# Fitting a nanobody to ribosomal protein uL24

A serine, small but able to give or take a hydrogen bond, sits on a strand of our target, the large ribosomal subunit protein uL24 from Betaproteobacteria. Facing it is the binder, a nanobody of 122 residues. All structures and outcomes here come from a model that predicts structure, and real binding may differ.

Target sequence: MKKIRKGDSVVLLTGRDKGKQGTVTAVLENKLVIEGVNIYKKSVKPNPAAGVTGGMIDKTMPVHISNVAVVDGNGKPSRVGIKLVDGKKQRFLKTTGATLSA

Starting nanobody: QVQLQESGGGLVQAGGSLRLSCAASGTTSSLNSMGWYRQAPGKEREFVATIFSSGVTLYADSVKGRFTISRDNAKNTVYLQMNSLKPEDTAVYYCAVREPFTSGGYYGYAYWGQGTQVTVSS

The two are predicted to dock like this:
């Protein structure tokens, strides 16, 4: 079971975007794609057949999981633990003990 | 300025159910999270449940399995279905919502309702 999953609300702990919060949109091996975070400009060639006009677009780049924390119910960063409830693994926030949904 | 209208509190017998509602108005942006907190007399306010815009939920251990949080994004409204109520659930229940955070801090702003009383008699 991965500790950080798609849909989680997270905050960046380091880097140029430190303190920004966003929703995880994709989970890679050791990286996360987070909406509104780690955005770079990318030049894109026109492709009229695919409806692509071209020019400069914003590209969201993955962030290493070690630089990210899940946001708890009080808006604070928290580490995620795994516990067994009724024989099933569940995620919980270490700051509050609160259970995250799967 | 976000305004919160809470409803659904009241008096109920132990083992009963209540459904709390909280409608948010006065905002043009999506709310990052909507949730419920409670405070019993002489105790600190404690976290109950939160639901994020993605649908991810958080529950305090004391209420998990008995309470269910949900939201209606079209109405900007959060609900707390409280089942199997116990006298120790007696408290003022506060709705809280948080806007998306865009500054350099770790914590976003929260807006709080005035609270609704829930009383569970034995």
């Amino acid at each position: 079971m991965k500790k950080i999953r798609k849909g989680d609300s997270v905050v960046l702990l380091t880097g140029r975007d430190k303190g920004k919060q966003g929703t995880v949109t994709a989970v890679l091996e050791n990286k996360l794609v987070i909406e509104g975070v780690n955005i770079y400009k990318k030049s894109v060639k026109p492709n009229p057949a695919a409806g692509v006009t071209g020019g400069m677009i914003d590209k969201t780049m993955p962030v290493h999981i070690s630089n990210v924390a899940v946001v708890d119910g009080n808006g604070k960063p928290s580490r995620v633990g795994i516990k067994l409830v009724d024989g099933k693994k569940q995620r919980f926030l270490k700051t509050t003990g609160a259970t995250l949904s799967a | 300025q976000v305004q919160l209208q809470e409803s659904g509190g009241g008096l109920v017998q132990a083992g009963g159910s209540l459904r709390l509602s909280c409608a948010a108005s006065g905002t043009t942006s999506s709310l990052n999270s909507m949730g419920w907190y409670r405070q019993a007399p002489g105790k600190e306010r404690e976290f109950v449940a939160t639901i994020f815009s993605s649908g991810v939920t958080l529950y305090a251990d004391s209420v998990k399995g008995r309470f269910t949080i949900s939201r209606d994004n079209a109405k900007n409204t959060v609900y707390l279905q409280m089942n199997s109520l116990k006298p120790e659930d007696t408290a003022v229940y506060y709705c809280a919502v948080r806007e998306p955070f865009t500054s350099g801090g770790y914590y976003g702003y929260a807006y709080w309702g005035q609270g609704t009383q829930v009383t569970v008699s034995s």

Numbering runs sequentially along each chain, without an antibody scheme. The serine is the target's Ser9, and the binder's Phe52 rests against it. The binder's CDR2 loop also reaches target Gly7 and a region that includes Asp72, Leu93 and Leu100, while CDR3 lies near target Lys18, Gln21 and Asn74. Every substitution is in the binder, and each mutant is built on and compared with the baseline, the best design so far.

## CDR3 and the strand carrying Ser9

Q: What does Gly104Thr do in CDR3?

A: Predicted affinity is about the same. Glycine has no consistent partner here, and threonine only grazes target Lys20, apparently too little to matter. The baseline stays.

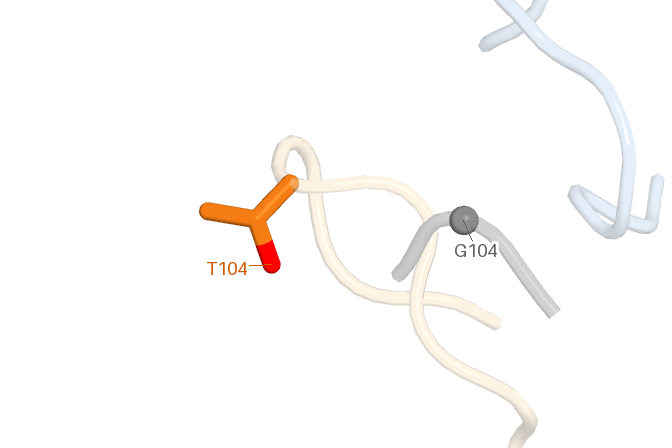
Gly104Thr, with the old binder laid onto the new pose and no target residue near enough to draw; close-ups show old side chains in gray, new ones in orange and target residues in blue. Each close-up shows one of several predicted models, with close polar atoms joined by dashes; the text follows the consensus of the predictions, so the two can differ.

Q: How does Phe52Tyr/Val56Thr/Gly105Ala fare?

A: Predicted binding is far weaker, and the model cannot place the binder reliably. In the baseline, Phe52 touches target Ser9, Val56 lies against Gly7, and Gly105 brushes Gly19. With the substitutions made together, none can be singled out, and all are dropped.

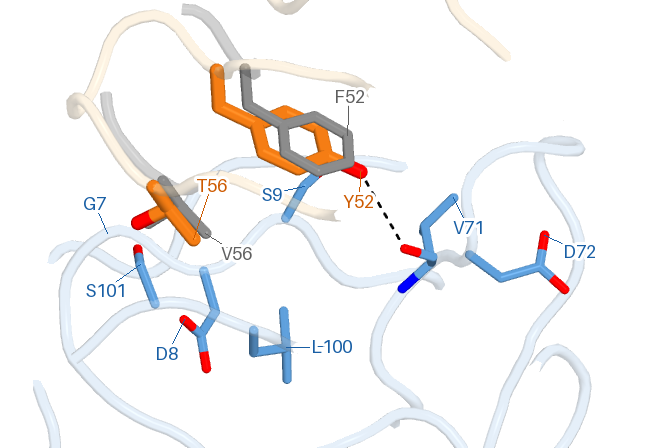
Val56Thr and Phe52Tyr near target Gly7, Ser9 and Leu100.

Q: What about Asn32Tyr/Ser103Asn/Ala110Phe?

A: Computed binding goes up sharply. In CDR1, Asn32 only skims target Ser9 and Gln21, whereas Tyr32 hydrogen-bonds to Ser9 and lies against both it and Gly22. In CDR3, two positions without steady partners gain some: Asn103 grazes target Lys20 and Phe110 meets Asn74. The binder's Arg98 also gains a hydrogen bond to target Gln21. Tyrosine's reach and hydroxyl plausibly help, but the gain belongs to the whole set, which becomes the baseline.

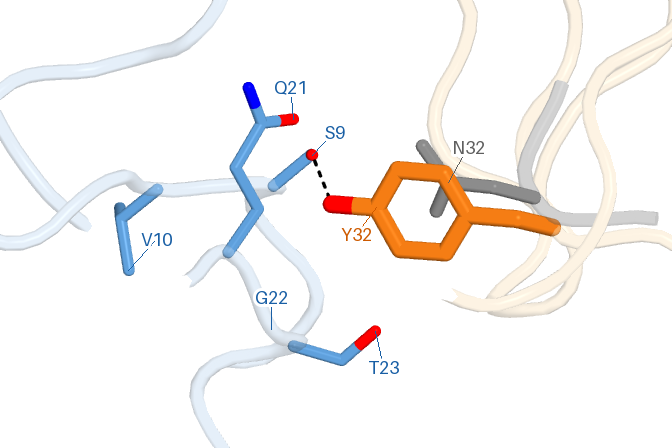
Asn32Tyr beside target Ser9, Gln21 and Gly22.

Q: What happens with Phe52Tyr alone?

A: Predicted affinity is higher, and the substitution is kept. Either ring rests on target Ser9, the added hydroxyl shows no new hydrogen bond, and the binder's Tyr32 loses its contact with Gly22. The contacts therefore do not explain the gain. The earlier loss may have come from the accompanying substitutions or from the different baseline.

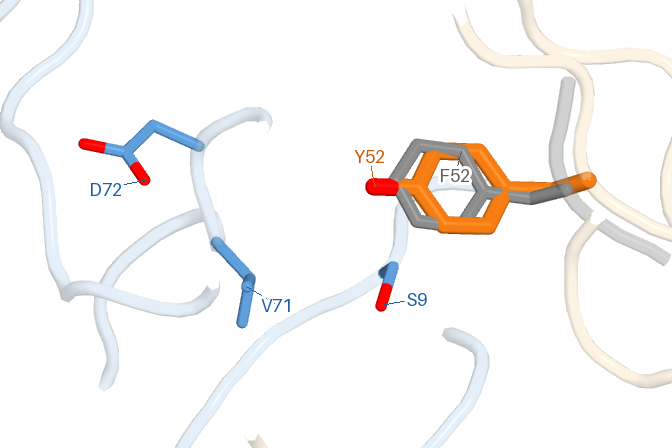
Phe52Tyr with target Ser9, Val71 and Asp72.

Q: And Tyr32Phe, which removes a hydroxyl?

A: Computed binding drops steeply, leaving no dependable pose. Phenylalanine keeps the ring but cannot make tyrosine's hydrogen bond to target Ser9. Since nothing else is substituted, that bond is probably important. Tyr32 stays.

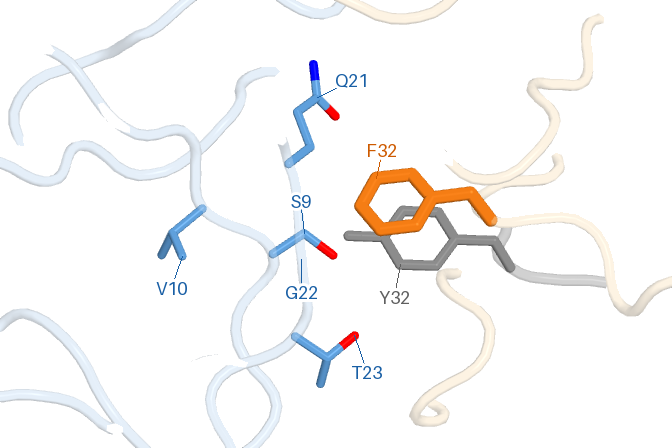
Tyr32Phe beside target Ser9, Gln21 and Gly22.

## Around target Gly7 and Gln21

Q: What comes of Val56Tyr/Thr57Ser/Gly105Asp?

A: Predicted binding is much weaker, and the binder's placement is uncertain. In the baseline, Val56 sits on target Gly7, Thr57 bonds through its backbone to Ser101, and Gly105 now makes a backbone hydrogen bond with Gln21. A bulky ring at 56 or a charged side chain at 105 could disturb these close approaches, but the causes cannot be separated. The mutant is discarded.

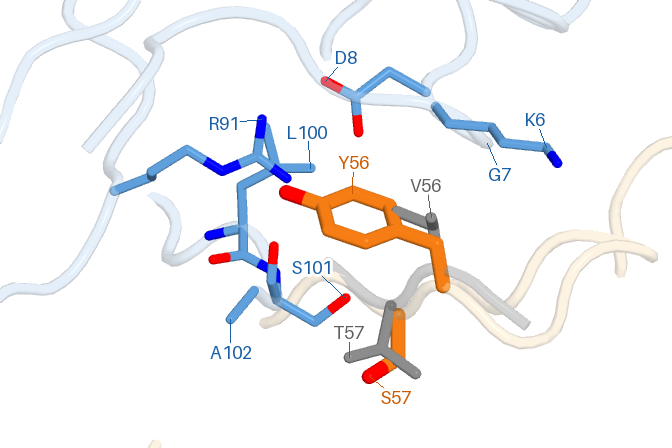
Val56Tyr and Thr57Ser, laid onto the earlier design's pose, near target Gly7, Leu100 and Ser101.

Q: How does the model respond to Tyr107Arg?

A: Predicted affinity hardly moves. Tyr107 lies against target Gln21 and Gly75, while arginine finds no lasting partner. Those ring contacts seem dispensable, a reminder that touching the target need not mean contributing much. The baseline keeps tyrosine.

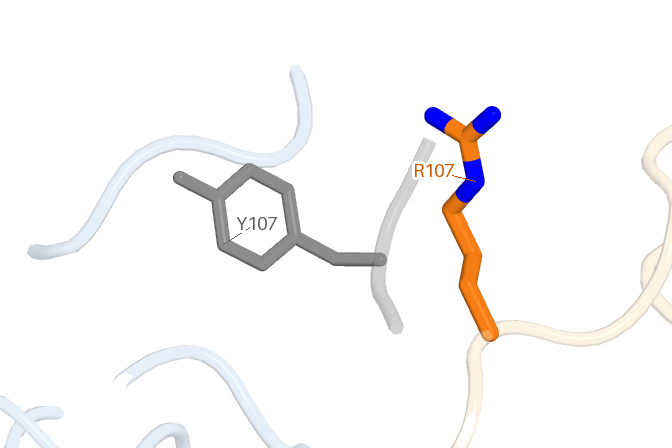
Tyr107Arg, with the old binder laid onto the new pose and no target residue close enough to draw.

## The Ser9 strand and the hydrophobic patch

Q: What is the effect of Tyr32Glu?

A: Computed binding goes down a long way, with no trustworthy pose. Glutamate can accept a hydrogen bond, but it is charged and lacks the ring that covers target Ser9. Together with the phenylalanine result, this suggests that the position needs both ring and hydroxyl, so tyrosine remains.

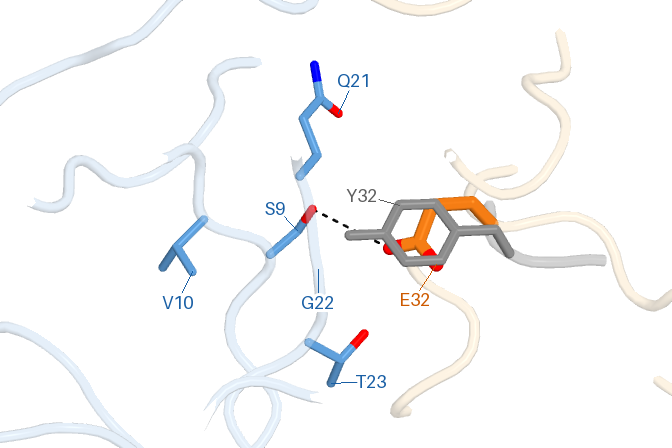
Tyr32Glu next to target Ser9, Gln21 and Gly22.

Q: Where does Tyr52Ser/Gly55Leu/Leu58Ala lead?

A: Predicted affinity is far lower, and no reliable complex emerges. The mutant removes the ring on target Ser9, adds bulk where Gly55 just reaches Ser101, and truncates Leu58, which nestles among target Asp72, Leu93, Ala98 and Leu100. Any of these could be costly, and none is kept.

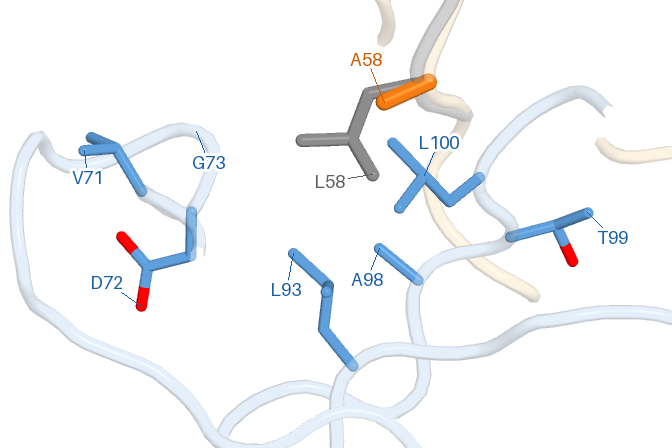
Leu58Ala, laid onto the earlier design's pose, among target Asp72, Leu93, Ala98 and Leu100.

Q: What does Leu58Val do by itself?

A: Predicted binding is much weaker, with the pose left unresolved. Valine is hydrophobic too, but it is shorter and branches nearer the backbone. It probably cannot reach across the patch formed by target Leu93, Ala98 and Leu100 as leucine does. Leu58 is retained.

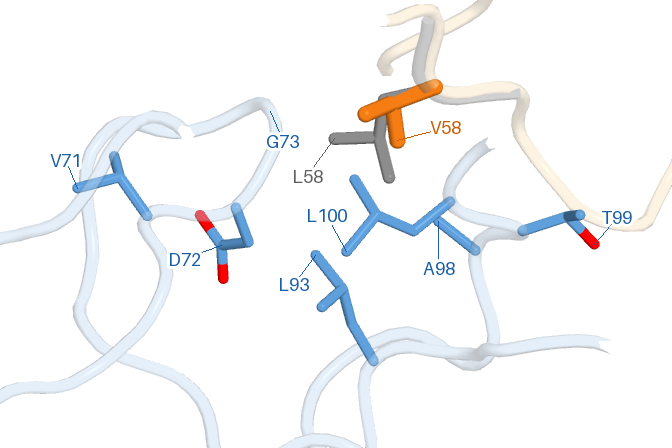
Leu58Val, laid onto the earlier design's pose, facing target Asp72, Leu93, Ala98 and Leu100.

Q: What follows from Val56Glu?

A: Computed binding falls heavily, and the model settles on no clear pose. Valine offers a compact nonpolar surface to target Gly7, which has no side chain. Glutamate is longer and charged, and may be hard to accommodate so near the target's backbone and its acidic Asp8. Valine stays.

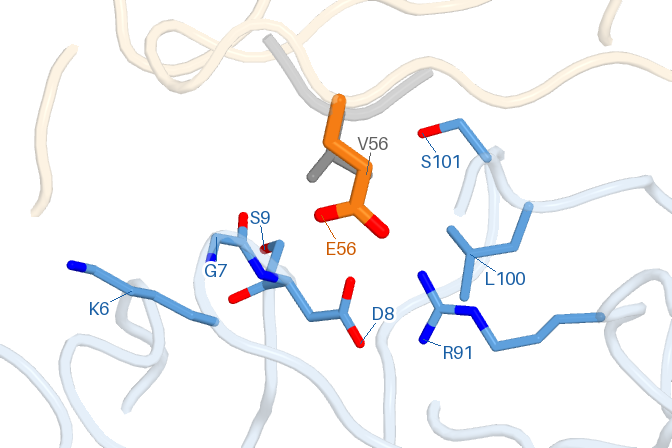
Val56Glu near target Lys6, Gly7 and Asp8.

Q: How does Tyr32Gly/Tyr59Glu/Gly104Ile compare?

A: Predicted affinity is much lower, without a credible placement. In the baseline, Tyr32 bonds to target Ser9, Tyr59 pairs its backbone with Thr99, and Gly104 grazes Lys20. Given the other results at 32, losing that tyrosine could be enough, so we learn little about the other substitutions. The baseline holds.

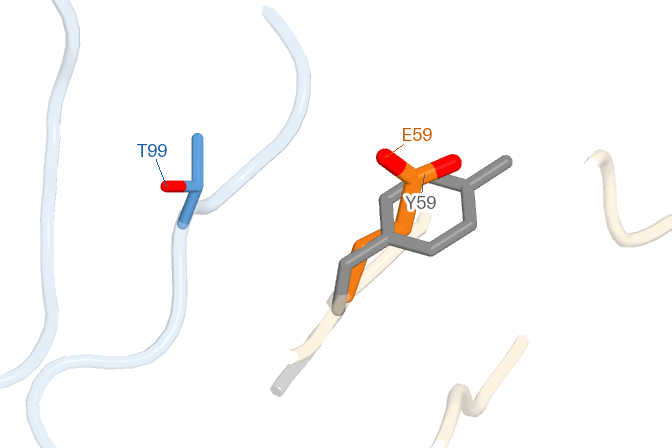
Tyr59Glu beside target Thr99.

Q: What about Leu58Ser?

A: Predicted binding is far weaker, and the binder has no well-defined position. Small, polar serine would leave target Leu93, Ala98 and Leu100 largely uncovered. As with valine, the likely problem is lost hydrophobic reach, and leucine is kept.

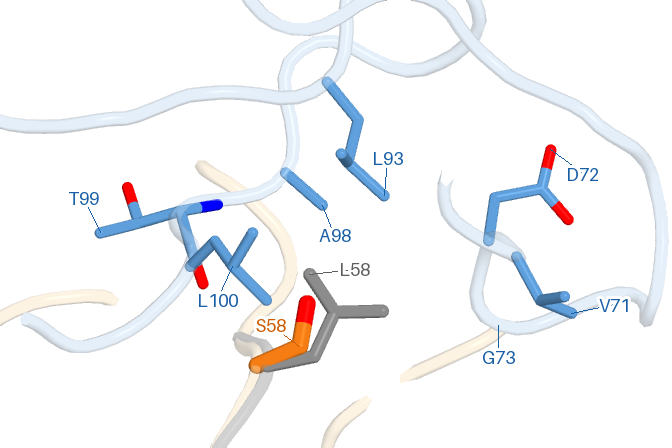
Leu58Ser, laid onto the earlier design's pose, among target Asp72, Leu93, Ala98 and Leu100.

## CDR2 along the target's backbone

Q: What does Tyr59Leu change?

A: Computed binding goes up, and this mutant becomes the baseline. Both residues make the same backbone-to-backbone hydrogen bond with target Thr99, an interaction that needs no particular side chain. No new contact accounts for the improvement.

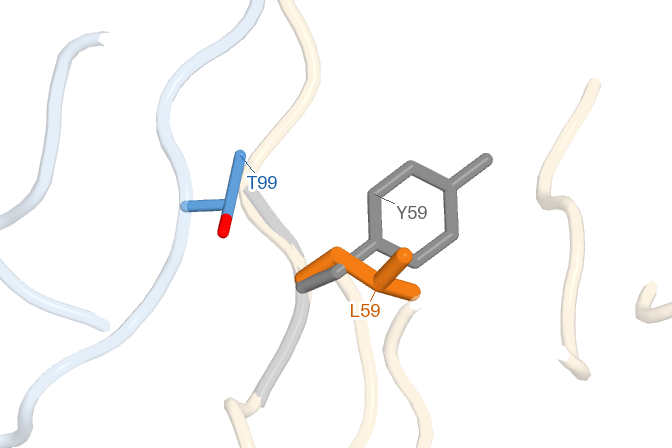
Tyr59Leu beside target Thr99.

Q: How does Ser54Leu/Val56Thr/Gly105Ala turn out?

A: Predicted affinity is far lower. Leu54 still touches target Gly7 and reaches Thr23, but loses serine's hydrogen bond to the Gly7 backbone. Thr56 stays against Gly7 and supplies such a bond itself. Ala105 loses glycine's backbone bond with target Gln21 and merely brushes Lys20, while the binder's Tyr32 no longer packs against Ser9.

Val56Thr and Gly105Ala also appeared together in an earlier large loss, which casts suspicion on them, though neither is tested alone. The mutant is set aside.

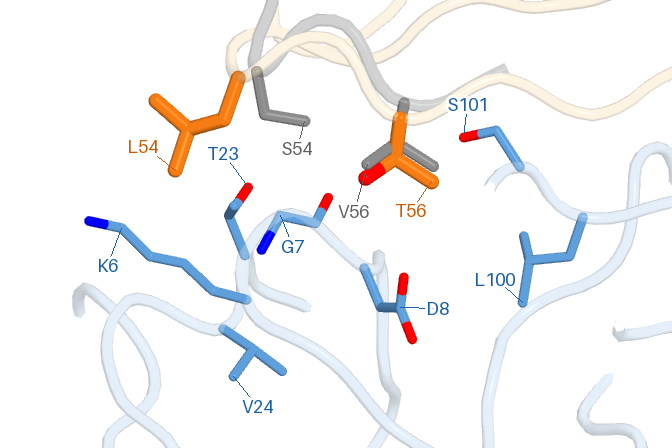
Val56Thr and Ser54Leu near target Gly7 and Thr23.

Q: What results from Thr57Ile/Leu59Trp/Glu99Leu?

A: Predicted binding is weaker. Ile57 preserves the backbone bonds to target Ser101. Trp59 keeps the bond with target Thr99 and adds packing against Thr99 and Ser101. The binder's position 99 has no steady partner before or after, and its Asp61 gains a salt bridge to target Lys83. The contacts do not explain the decline, and having more of them is no guarantee of stronger predicted binding. The baseline is unchanged.

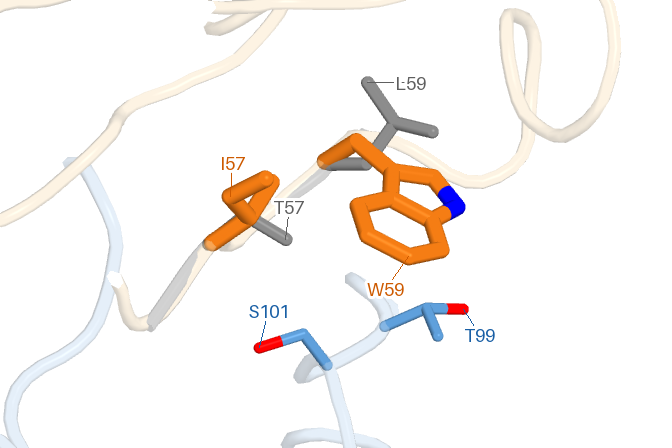
Thr57Ile and Leu59Trp beside target Thr99 and Ser101.

## The whole interface

The best design is the Tyr59Leu mutant, which differs from the start by Asn32Tyr/Phe52Tyr/Tyr59Leu/Ser103Asn/Ala110Phe. Its predicted affinity is far higher than the starting nanobody's, and the model is confident in its interface.

Final nanobody: QVQLQESGGGLVQAGGSLRLSCAASGTTSSLYSMGWYRQAPGKEREFVATIYSSGVTLLADSVKGRFTISRDNAKNTVYLQMNSLKPEDTAVYYCAVREPFTNGGYYGYFYWGQGTQVTVSS

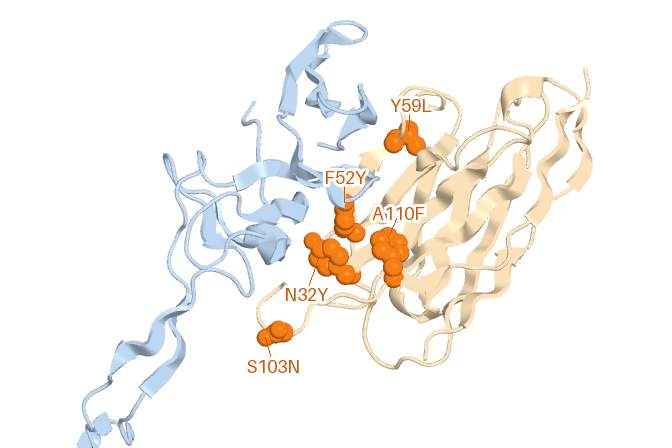
The whole final complex, with the target in pale blue, the binder in pale orange and the side chains that differ from the start as orange spheres.

## What this target wants

The predictions favor two binder tyrosines at target Ser9. Tyr32 supplies packing and a hydrogen bond, and neither phenylalanine nor glutamate can stand in for it. At 52, tyrosine is preferred to phenylalanine for reasons the contacts leave open.

They also favor leucine at binder position 58, long and nonpolar enough to span target Leu93, Ala98 and Leu100. Its neighbors at 57 and 59 hold target Ser101 and Thr99 through backbone hydrogen bonds, with leucine preferred to tyrosine at 59. Compact, uncharged Val56 suits target Gly7.

Ser54, bonded to the target's Gly7 backbone, and Gly105, bonded to Gln21, are sensible to keep, although they were only changed in combinations. The binder's Arg98 and Phe101 also meet Gln21, and its framework residues Tyr37 and Phe47 meet Gly73, but these are untested. Binder position 104 tolerates threonine and 107 tolerates arginine. Asn103 and Phe110 have no demonstrated benefit of their own.

The clearest things to avoid, according to the predictions, are removing the ring or hydroxyl at 32, shortening the side chain at 58, and placing an acidic residue at 56.